# Side-chain changes in a minibinder against a Chloroflexota sugar-binding protein

The target, a sugar ABC transporter substrate-binding protein from Chloroflexota: MSTNQGFSRRNFLKGGMFAGGGLLAANLFAFMEYRRAHAQDQPLRAAMSSAGLAGTWNAQGQEAALRWGELLGVDITWFDGEFDPAIQRGRIDQMATETWDFVAIQPGSIGTLVEPVQAMIDAGTPVIDMDTLIAPLDQLQAMGILTLIAPNNVFMSESVVRILMQRMGGAGKIAHIGGQPGHTGAQARGQGFLNVVAQYPDVEVVADEPANWDNAQAAALTETILNRNPDLKAIFADNDDMALAAQQAVANAGLTDQVFVGGVDAMTNAIEAVADGRLVATARNSSTRIHGWSVIAGAYAATVGLEEARNNVPFFVLADGPLITNEIDSNPDLAAEPWKLNNYGLSVAEGLIWAENQLVF

The starting binder, 74 residues long: MSRILAMIQNLVDFIFAILFNMAEDDEELSDDLAKVYKQFRKLFKYYRKHHDDDDDDELWDELMAEMKDIFKDL

Modelled complex:
């Protein structure tokens, strides 16, 4: 099929990459220049939805999207899901009653938004699936989504959990504090956690429970886990907010020398916590990339037309970032490929620079 | 750091996310793309050190010209 058709698949991709990559860049530059020139007199109208703006990661993403909207002339109406799938569904039902030049949605729970999203797609609206999955991938593609822009959640959680395995000496009790159960990022991070732990026969998972992206729930769950497991060695939490809440509960119990904690997102306060030893690692999940790229892709489709945009924007765009840890010197494989987006680690100093560059707006 | 510099870096990262997707598991092509991406990292490091104001139109025009020049060879 692919490699036996007169061109090897590699030769086709390389030839297309050389000329097609230049054309892609030229098309995007022309689009950007056009939108900047017409931002004031030809505004686009977009709708965006987050699973919950109370989360710091989502609030940061909204700020990035609004900054891109200012530059490109996009008036963005925001539909907050409030970390409640039923509320988000009602918001998307409301969104679907209006006409938008494009829509970008971060679903809080997979499967709950399919019908109103399909209605908008059927009406010709470009829809970006942002961060998490509206539907399983084959259904998502069949629905006609312009693109899914998401991080490699499995790889991020695996990277952090490997550091935890090293710190606990490959043996002992570990707990997982998850996000919302229907959130596909939480599902993927949970899978990455289990993938790594399965490689350590002397490690026991004593808790694998959700705290729903909620700091108070994460703290309370941690207290319960510590009470039931006084010999606990480690906690992996699906995001930095919950990891820091869990770490505070560990500190309140006087167990910071015993219980190692890791998170995900590489928010500035979590990078600072890695620097001072409160967290062993976090992984950059760039909210500003995911939200910014969603506005770029949507505005592009609204400007050049959906069919043309589908020729240049692939179905999936990876929005990855590095592992942040003090353990780089003892993990030389991370440092060996610092140019690959998914496969490198950064020192705390480099991580703060990376986060600042992604978070300036 | 300049808001425009950060947004241009975000745009370059978007373009490279697409280009790395097109390369899939082709190691040689991915390494070639990584070398070009390193040129952008050096460019952004230079501008962070030598441009600390919010002169958005001039900075935007300079960076767009630099990006177009780097991408001509692709």

The site is largely helical and hydrophobic. The binder's first helix lies against target Leu24, Leu28, Phe29, Trp68 and Trp293, with target Arg289 alongside. Its second helix touches target Met17 and Trp339, and its third covers target Phe29 and Met32 and forms salt bridges with Glu33 and Arg36.

All structures and binding outcomes here are computed predictions, not experimental measurements. Each variant is made from, and compared with, the best design so far, called the parent.

## Ile15Ala/Ile18Tyr

Ile15Ala/Ile18Tyr is predicted to be a large loss for binding. In the first helix, Ile15 packs against target Ala25, Leu28 and Phe29, whereas alanine makes no steady contact. Tyr18 keeps the isoleucine's partners, target Leu24 and Pro314. Stripping a branched side chain from a hydrophobic patch is the likelier cause, though the bulkier tyrosine may contribute. The starting design remains the parent.

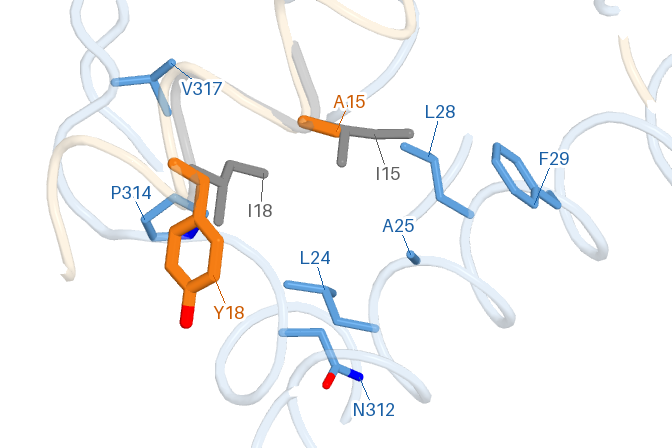
Ile15Ala and Ile18Tyr near target Leu24, Leu28, Phe29 and Pro314, with old side chains gray, new ones orange and target residues blue. Only one of the repeated predictions is pictured each time, with dashes for its possible hydrogen bonds; only those that persist from model to model count as bonds in the text.

## Asn10Glu/Leu11Phe

Asn10Glu/Leu11Phe appears beneficial to predicted binding. Glu10, in the first helix, keeps the asparagine's hydrogen bonding to target Trp293 and trades contact with target Trp68 for a salt bridge to Arg289. Phe11 retains the leucine's contacts with target Phe29 and Met32 and also reaches Leu28 and Ile296. An acid beside an arginine and a larger ring among nonpolar side chains both make chemical sense, but their effects cannot be separated. This variant becomes the parent.

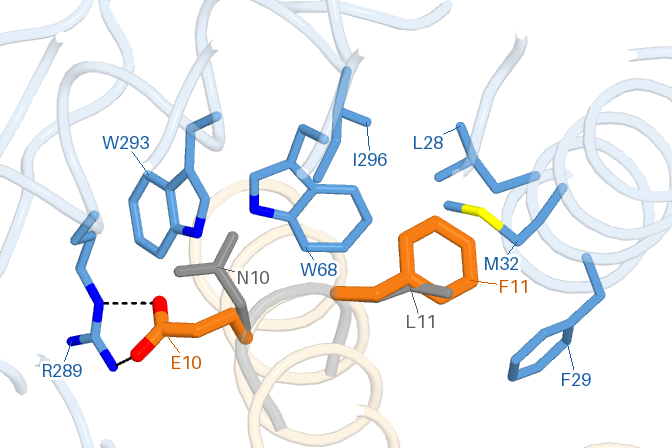
Asn10Glu and Leu11Phe with target Leu28, Phe29, Met32, Arg289, Trp293 and Ile296.

## Arg3Leu/Glu28Gln/Lys68Trp

For Arg3Leu/Glu28Gln/Lys68Trp, the predicted binding outlook is likely neutral. Leu3 still touches target Arg67 and Phe361, without placing one positive charge near another. In the third helix, Trp68 gives up the lysine's salt bridge to target Glu33 and meets target Ala26. Binder Glu28 only grazes the target, and glutamine there makes no steady contact. Small gains and losses may cancel, and the parent stays.

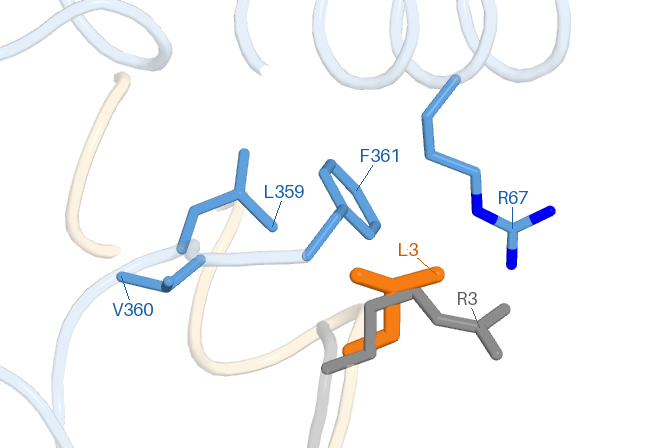
Arg3Leu beside target Arg67 and Phe361.

## Asn21Leu/Glu28Gln/Arg41Met

Asn21Leu/Glu28Gln/Arg41Met is computed to be binding-neutral. Late in the first helix, Leu21 still rests on target Pro314 but cannot make the asparagine's hydrogen bond to the backbone of target Phe316. Gln28 and Met41, in the second helix, make no steady contact. The hydrogen bond seems dispensable here, or else compensated. The changes are not kept.

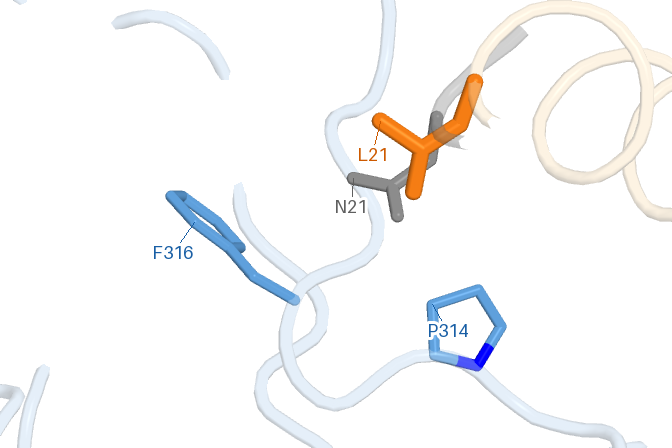
Asn21Leu next to target Pro314 and Phe316.

## Asp57Asn/Lys68Glu

Asp57Asn/Lys68Glu appears inconsequential for modelled binding. Asn57 replaces the salt bridge to target Arg36 with a hydrogen bond, and Glu68 loses the bridge to target Glu33. These third-helix ion pairs seem to contribute little, perhaps because water competes for the charges. The parent is unchanged.

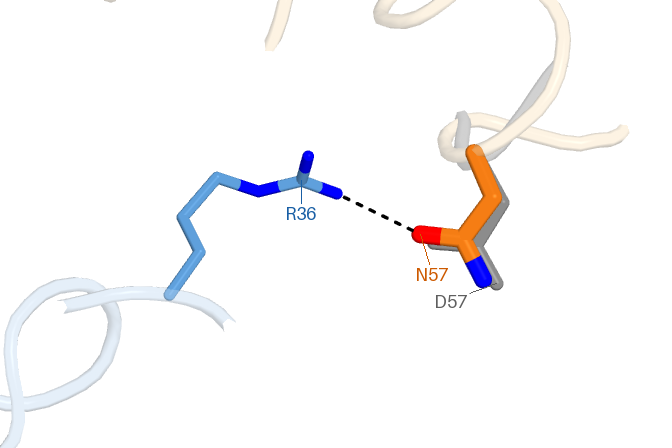
Asp57Asn facing target Arg36.

## Met22Trp/Arg41Phe/Trp60Tyr

The computed outlook for Met22Trp/Arg41Phe/Trp60Tyr is likely neutral. At the end of the first helix, Met22 only brushes target Leu24, while tryptophan packs against both Leu24 and Asn312. Phe41 gains contact with target Pro338 and Trp339. Tyr60, in the third helix, keeps target Arg36 but loses Met32 and Leu71, which may offset the new packing. Nothing is carried forward.

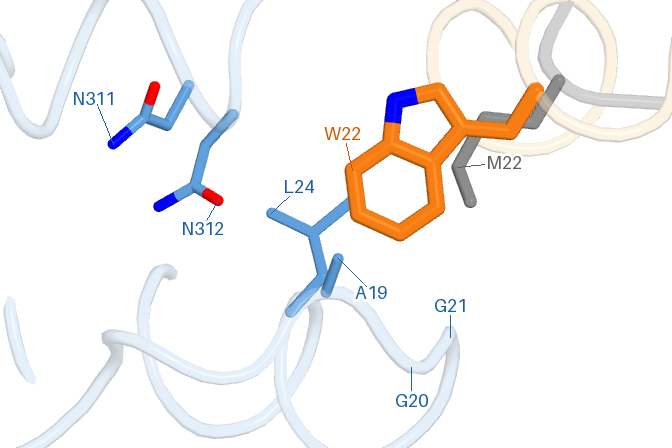
Met22Trp near target Leu24 and Asn312.

## Ala34Gly/Lys68Ile

Ala34Gly/Lys68Ile is predicted to be binding-neutral. Without its methyl group, position 34 in the second helix all but loses target Trp339. Ile68 exchanges the salt bridge to target Glu33 for packing on Phe29. Since tryptophan and glutamate also passed here in neutral variants, position 68 looks permissive. The parent stands.

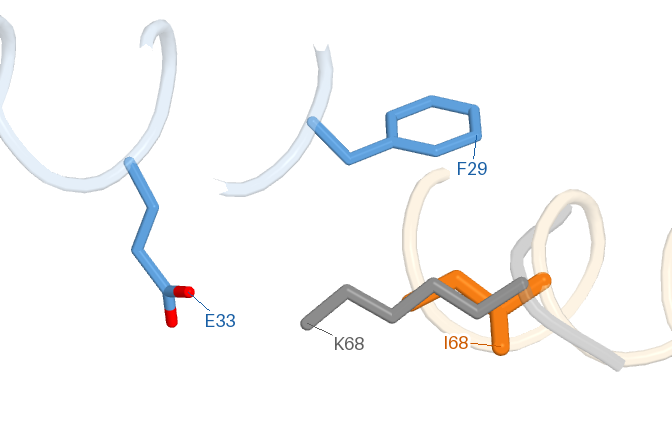
Lys68Ile with target Phe29 and Glu33.

## Phe14Val/Ala17Trp/Phe20Glu

Phe14Val/Ala17Trp/Phe20Glu appears strongly detrimental to predicted binding. In the middle of the first helix, Phe14 touches target Trp293, Ile296, Ala297 and Val317, and valine keeps only Trp293. Ala17 lies against that same target ring, whereas Trp17 contacts target Arg289 instead. Glu20 puts a charge against target Trp339, where phenylalanine sat, and also touches target Lys340.

The binder shifts on the target, and Glu10 loses its salt bridge. Lost hydrophobic packing and crowding at position 17 are both plausible causes, but no change is tested alone. The variant is dropped.

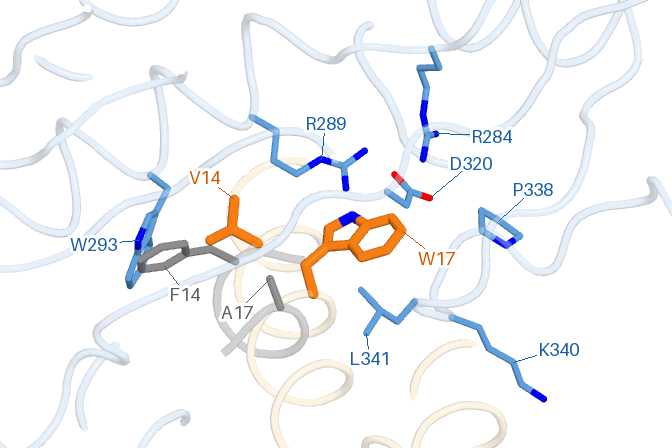
Phe14Val and Ala17Trp around target Arg289 and Trp293.

## Met1Ala/Leu74Val

For Met1Ala/Leu74Val, the modelled binding outlook is likely neutral. Ala1 loses the methionine's contact with target Asn357, and Val74 only skims target Phe18, on which leucine packs. Chain ends are often mobile, which may be why trimming them matters little. The parent is retained.

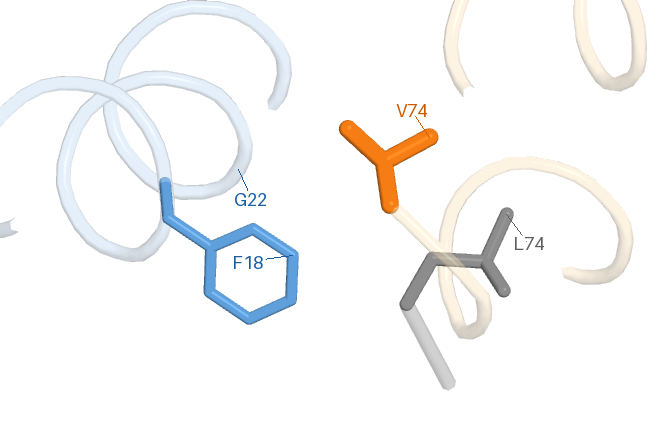
Leu74Val beside target Phe18.

## Met22Tyr/Trp60Phe/Met67Ser

Met22Tyr/Trp60Phe/Met67Ser is a predicted gain for binding. Where methionine hardly reaches the target, Tyr22 packs against target Phe12, Asn312 and Pro314 and hydrogen-bonds to the Asn312 backbone. In the third helix, Phe60 preserves the tryptophan's contacts with target Met32, Arg36 and Leu71, and Ser67 still touches target Phe29. Binder Leu19 also picks up target Phe12.

Tyrosine offers both a ring for packing and a hydroxyl for hydrogen bonding, and the earlier variant with Trp22 was neutral, so size alone may not suffice. The accompanying changes differ, however, so the credit belongs to the set. This variant becomes the parent.

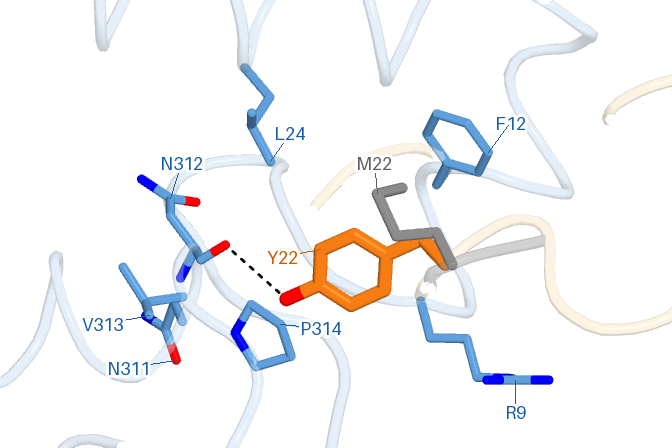
Met22Tyr among target Phe12, Asn312 and Pro314.

## Asn21His/Ser67Asn

Asn21His/Ser67Asn appears detrimental to computed binding. His21 stays on target Pro314 but loses the hydrogen bond to the Phe316 backbone, while Asn67, like serine, touches target Phe29. Leu21 gave up the same bond in a neutral variant, so that is a weak explanation. A larger polar group may sit poorly against the phenyl ring, but the contacts do not settle it. The parent stays.

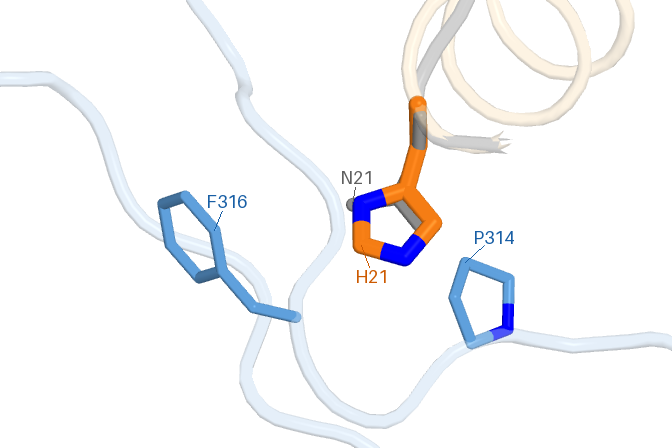
Asn21His by target Pro314 and Phe316.

## Arg3Asn/Glu24Met

The predicted outlook for Arg3Asn/Glu24Met is likely neutral. Asn3 loses the arginine's hydrogen bond to the backbone of target Val360, but escapes the like charge of target Arg67 and packs on Leu359 and Phe361. In the loop after the first helix, Met24 forfeits a salt bridge to target Arg9. Neither original side chain seems essential, and the changes are not kept.

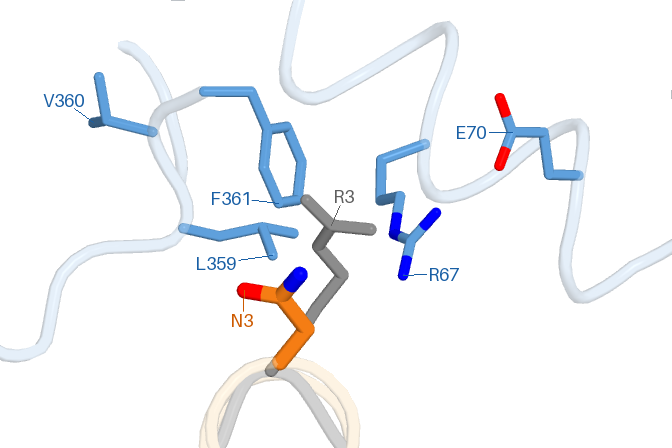
Arg3Asn near target Arg67, Leu359, Val360 and Phe361.

## Asn21His/Leu29Gln

Asn21His/Leu29Gln is binding-neutral in the prediction. His21 again keeps target Pro314 and loses the bond to Phe316, this time making a backbone hydrogen bond with target Arg9. In the second helix, Gln29 keeps target Met17 and swaps Phe12 for Leu13. That histidine is tolerated here points toward Asn67 in the earlier loss, although the new bond or Gln29 could be compensating. The parent is unchanged.

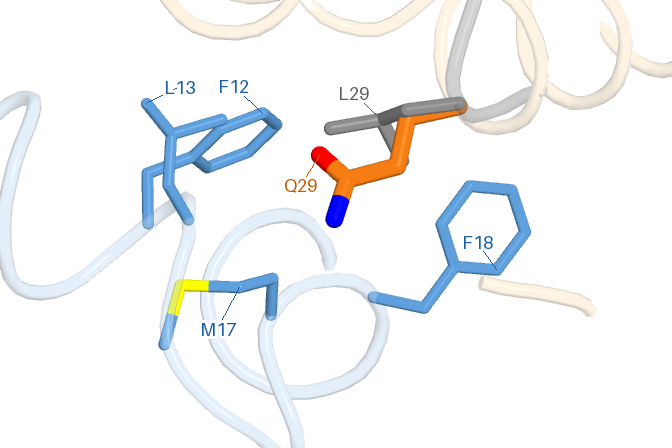
Leu29Gln with target Phe12, Leu13 and Met17.

## Glu24Arg/Leu33Arg

Glu24Arg/Leu33Arg appears detrimental to modelled binding. Arg24 loses the salt bridge to target Arg9 and contacts target Asn342 instead. In the second helix, Leu33 only grazes target Phe18, whereas arginine reaches target Trp339 and pairs with Asp320. Meanwhile binder Phe14 loses contact with target Val317, and binder Ile18 with target Leu24.

Met24 lacked the Arg9 bridge in a neutral variant, so charge reversal or disturbed first-helix packing is the more likely cost. The variant is dropped.

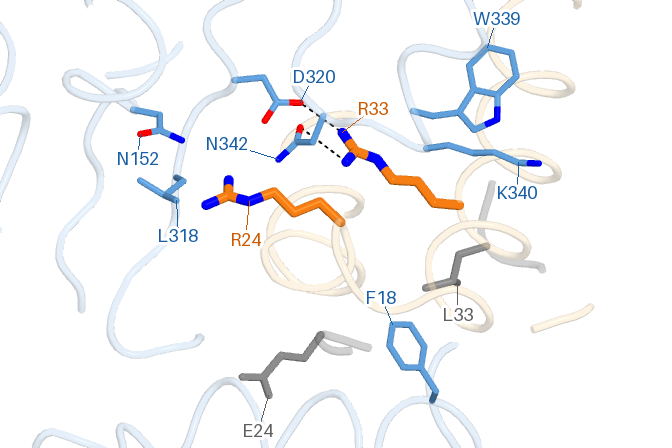
Glu24Arg and Leu33Arg near target Asp320, Trp339 and Asn342.

## What the predictions favor

The best design carries Asn10Glu/Leu11Phe/Met22Tyr/Trp60Phe/Met67Ser. It is predicted to bind far better than the starting design, with a confidently modelled interface.

Its sequence: MSRILAMIQEFVDFIFAILFNYAEDDEELSDDLAKVYKQFRKLFKYYRKHHDDDDDDELFDELMAESKDIFKDL

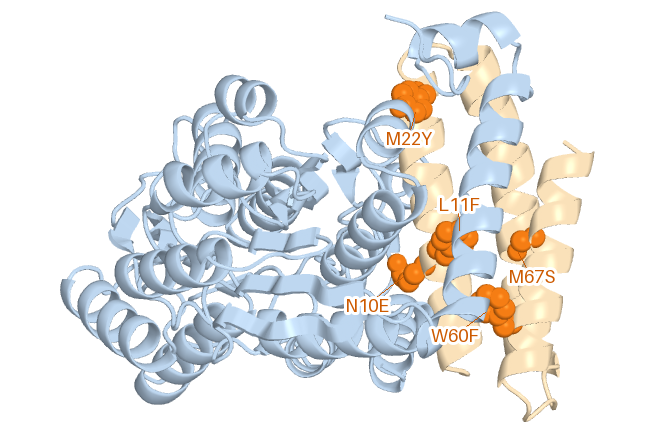
The final complex, with the target pale blue, the binder pale orange and side chains that differ from the start as orange spheres.

The predictions favor a first helix with a continuous hydrophobic face. Binder Phe11, Phe14, Ile15 and Ile18 cover the surface running from target Leu24 and Phe29 to Trp293 and Val317, with a small Ala17 against Trp293 and Phe20 on Trp339. Toward one end, they favor an acid at position 10 that meets target Arg289 and Trp293. At the other, they favor a tyrosine at 22 that packs and bonds to the target backbone. In the third helix, phenylalanine at 60 preserves packing on target Met32 and Leu71, and serine suffices at 67. These preferences all rest on combined changes.

The chain ends and binder positions 3, 28, 41, 57 and 68 look tolerant, and their salt bridges, where present, seem to add little. The combinations to avoid are those that shrink Phe14 or Ile15 while enlarging position 17 or 18, which gave the largest predicted losses. Asparagine at 67 and paired arginines at 24 and 33 are also suspect.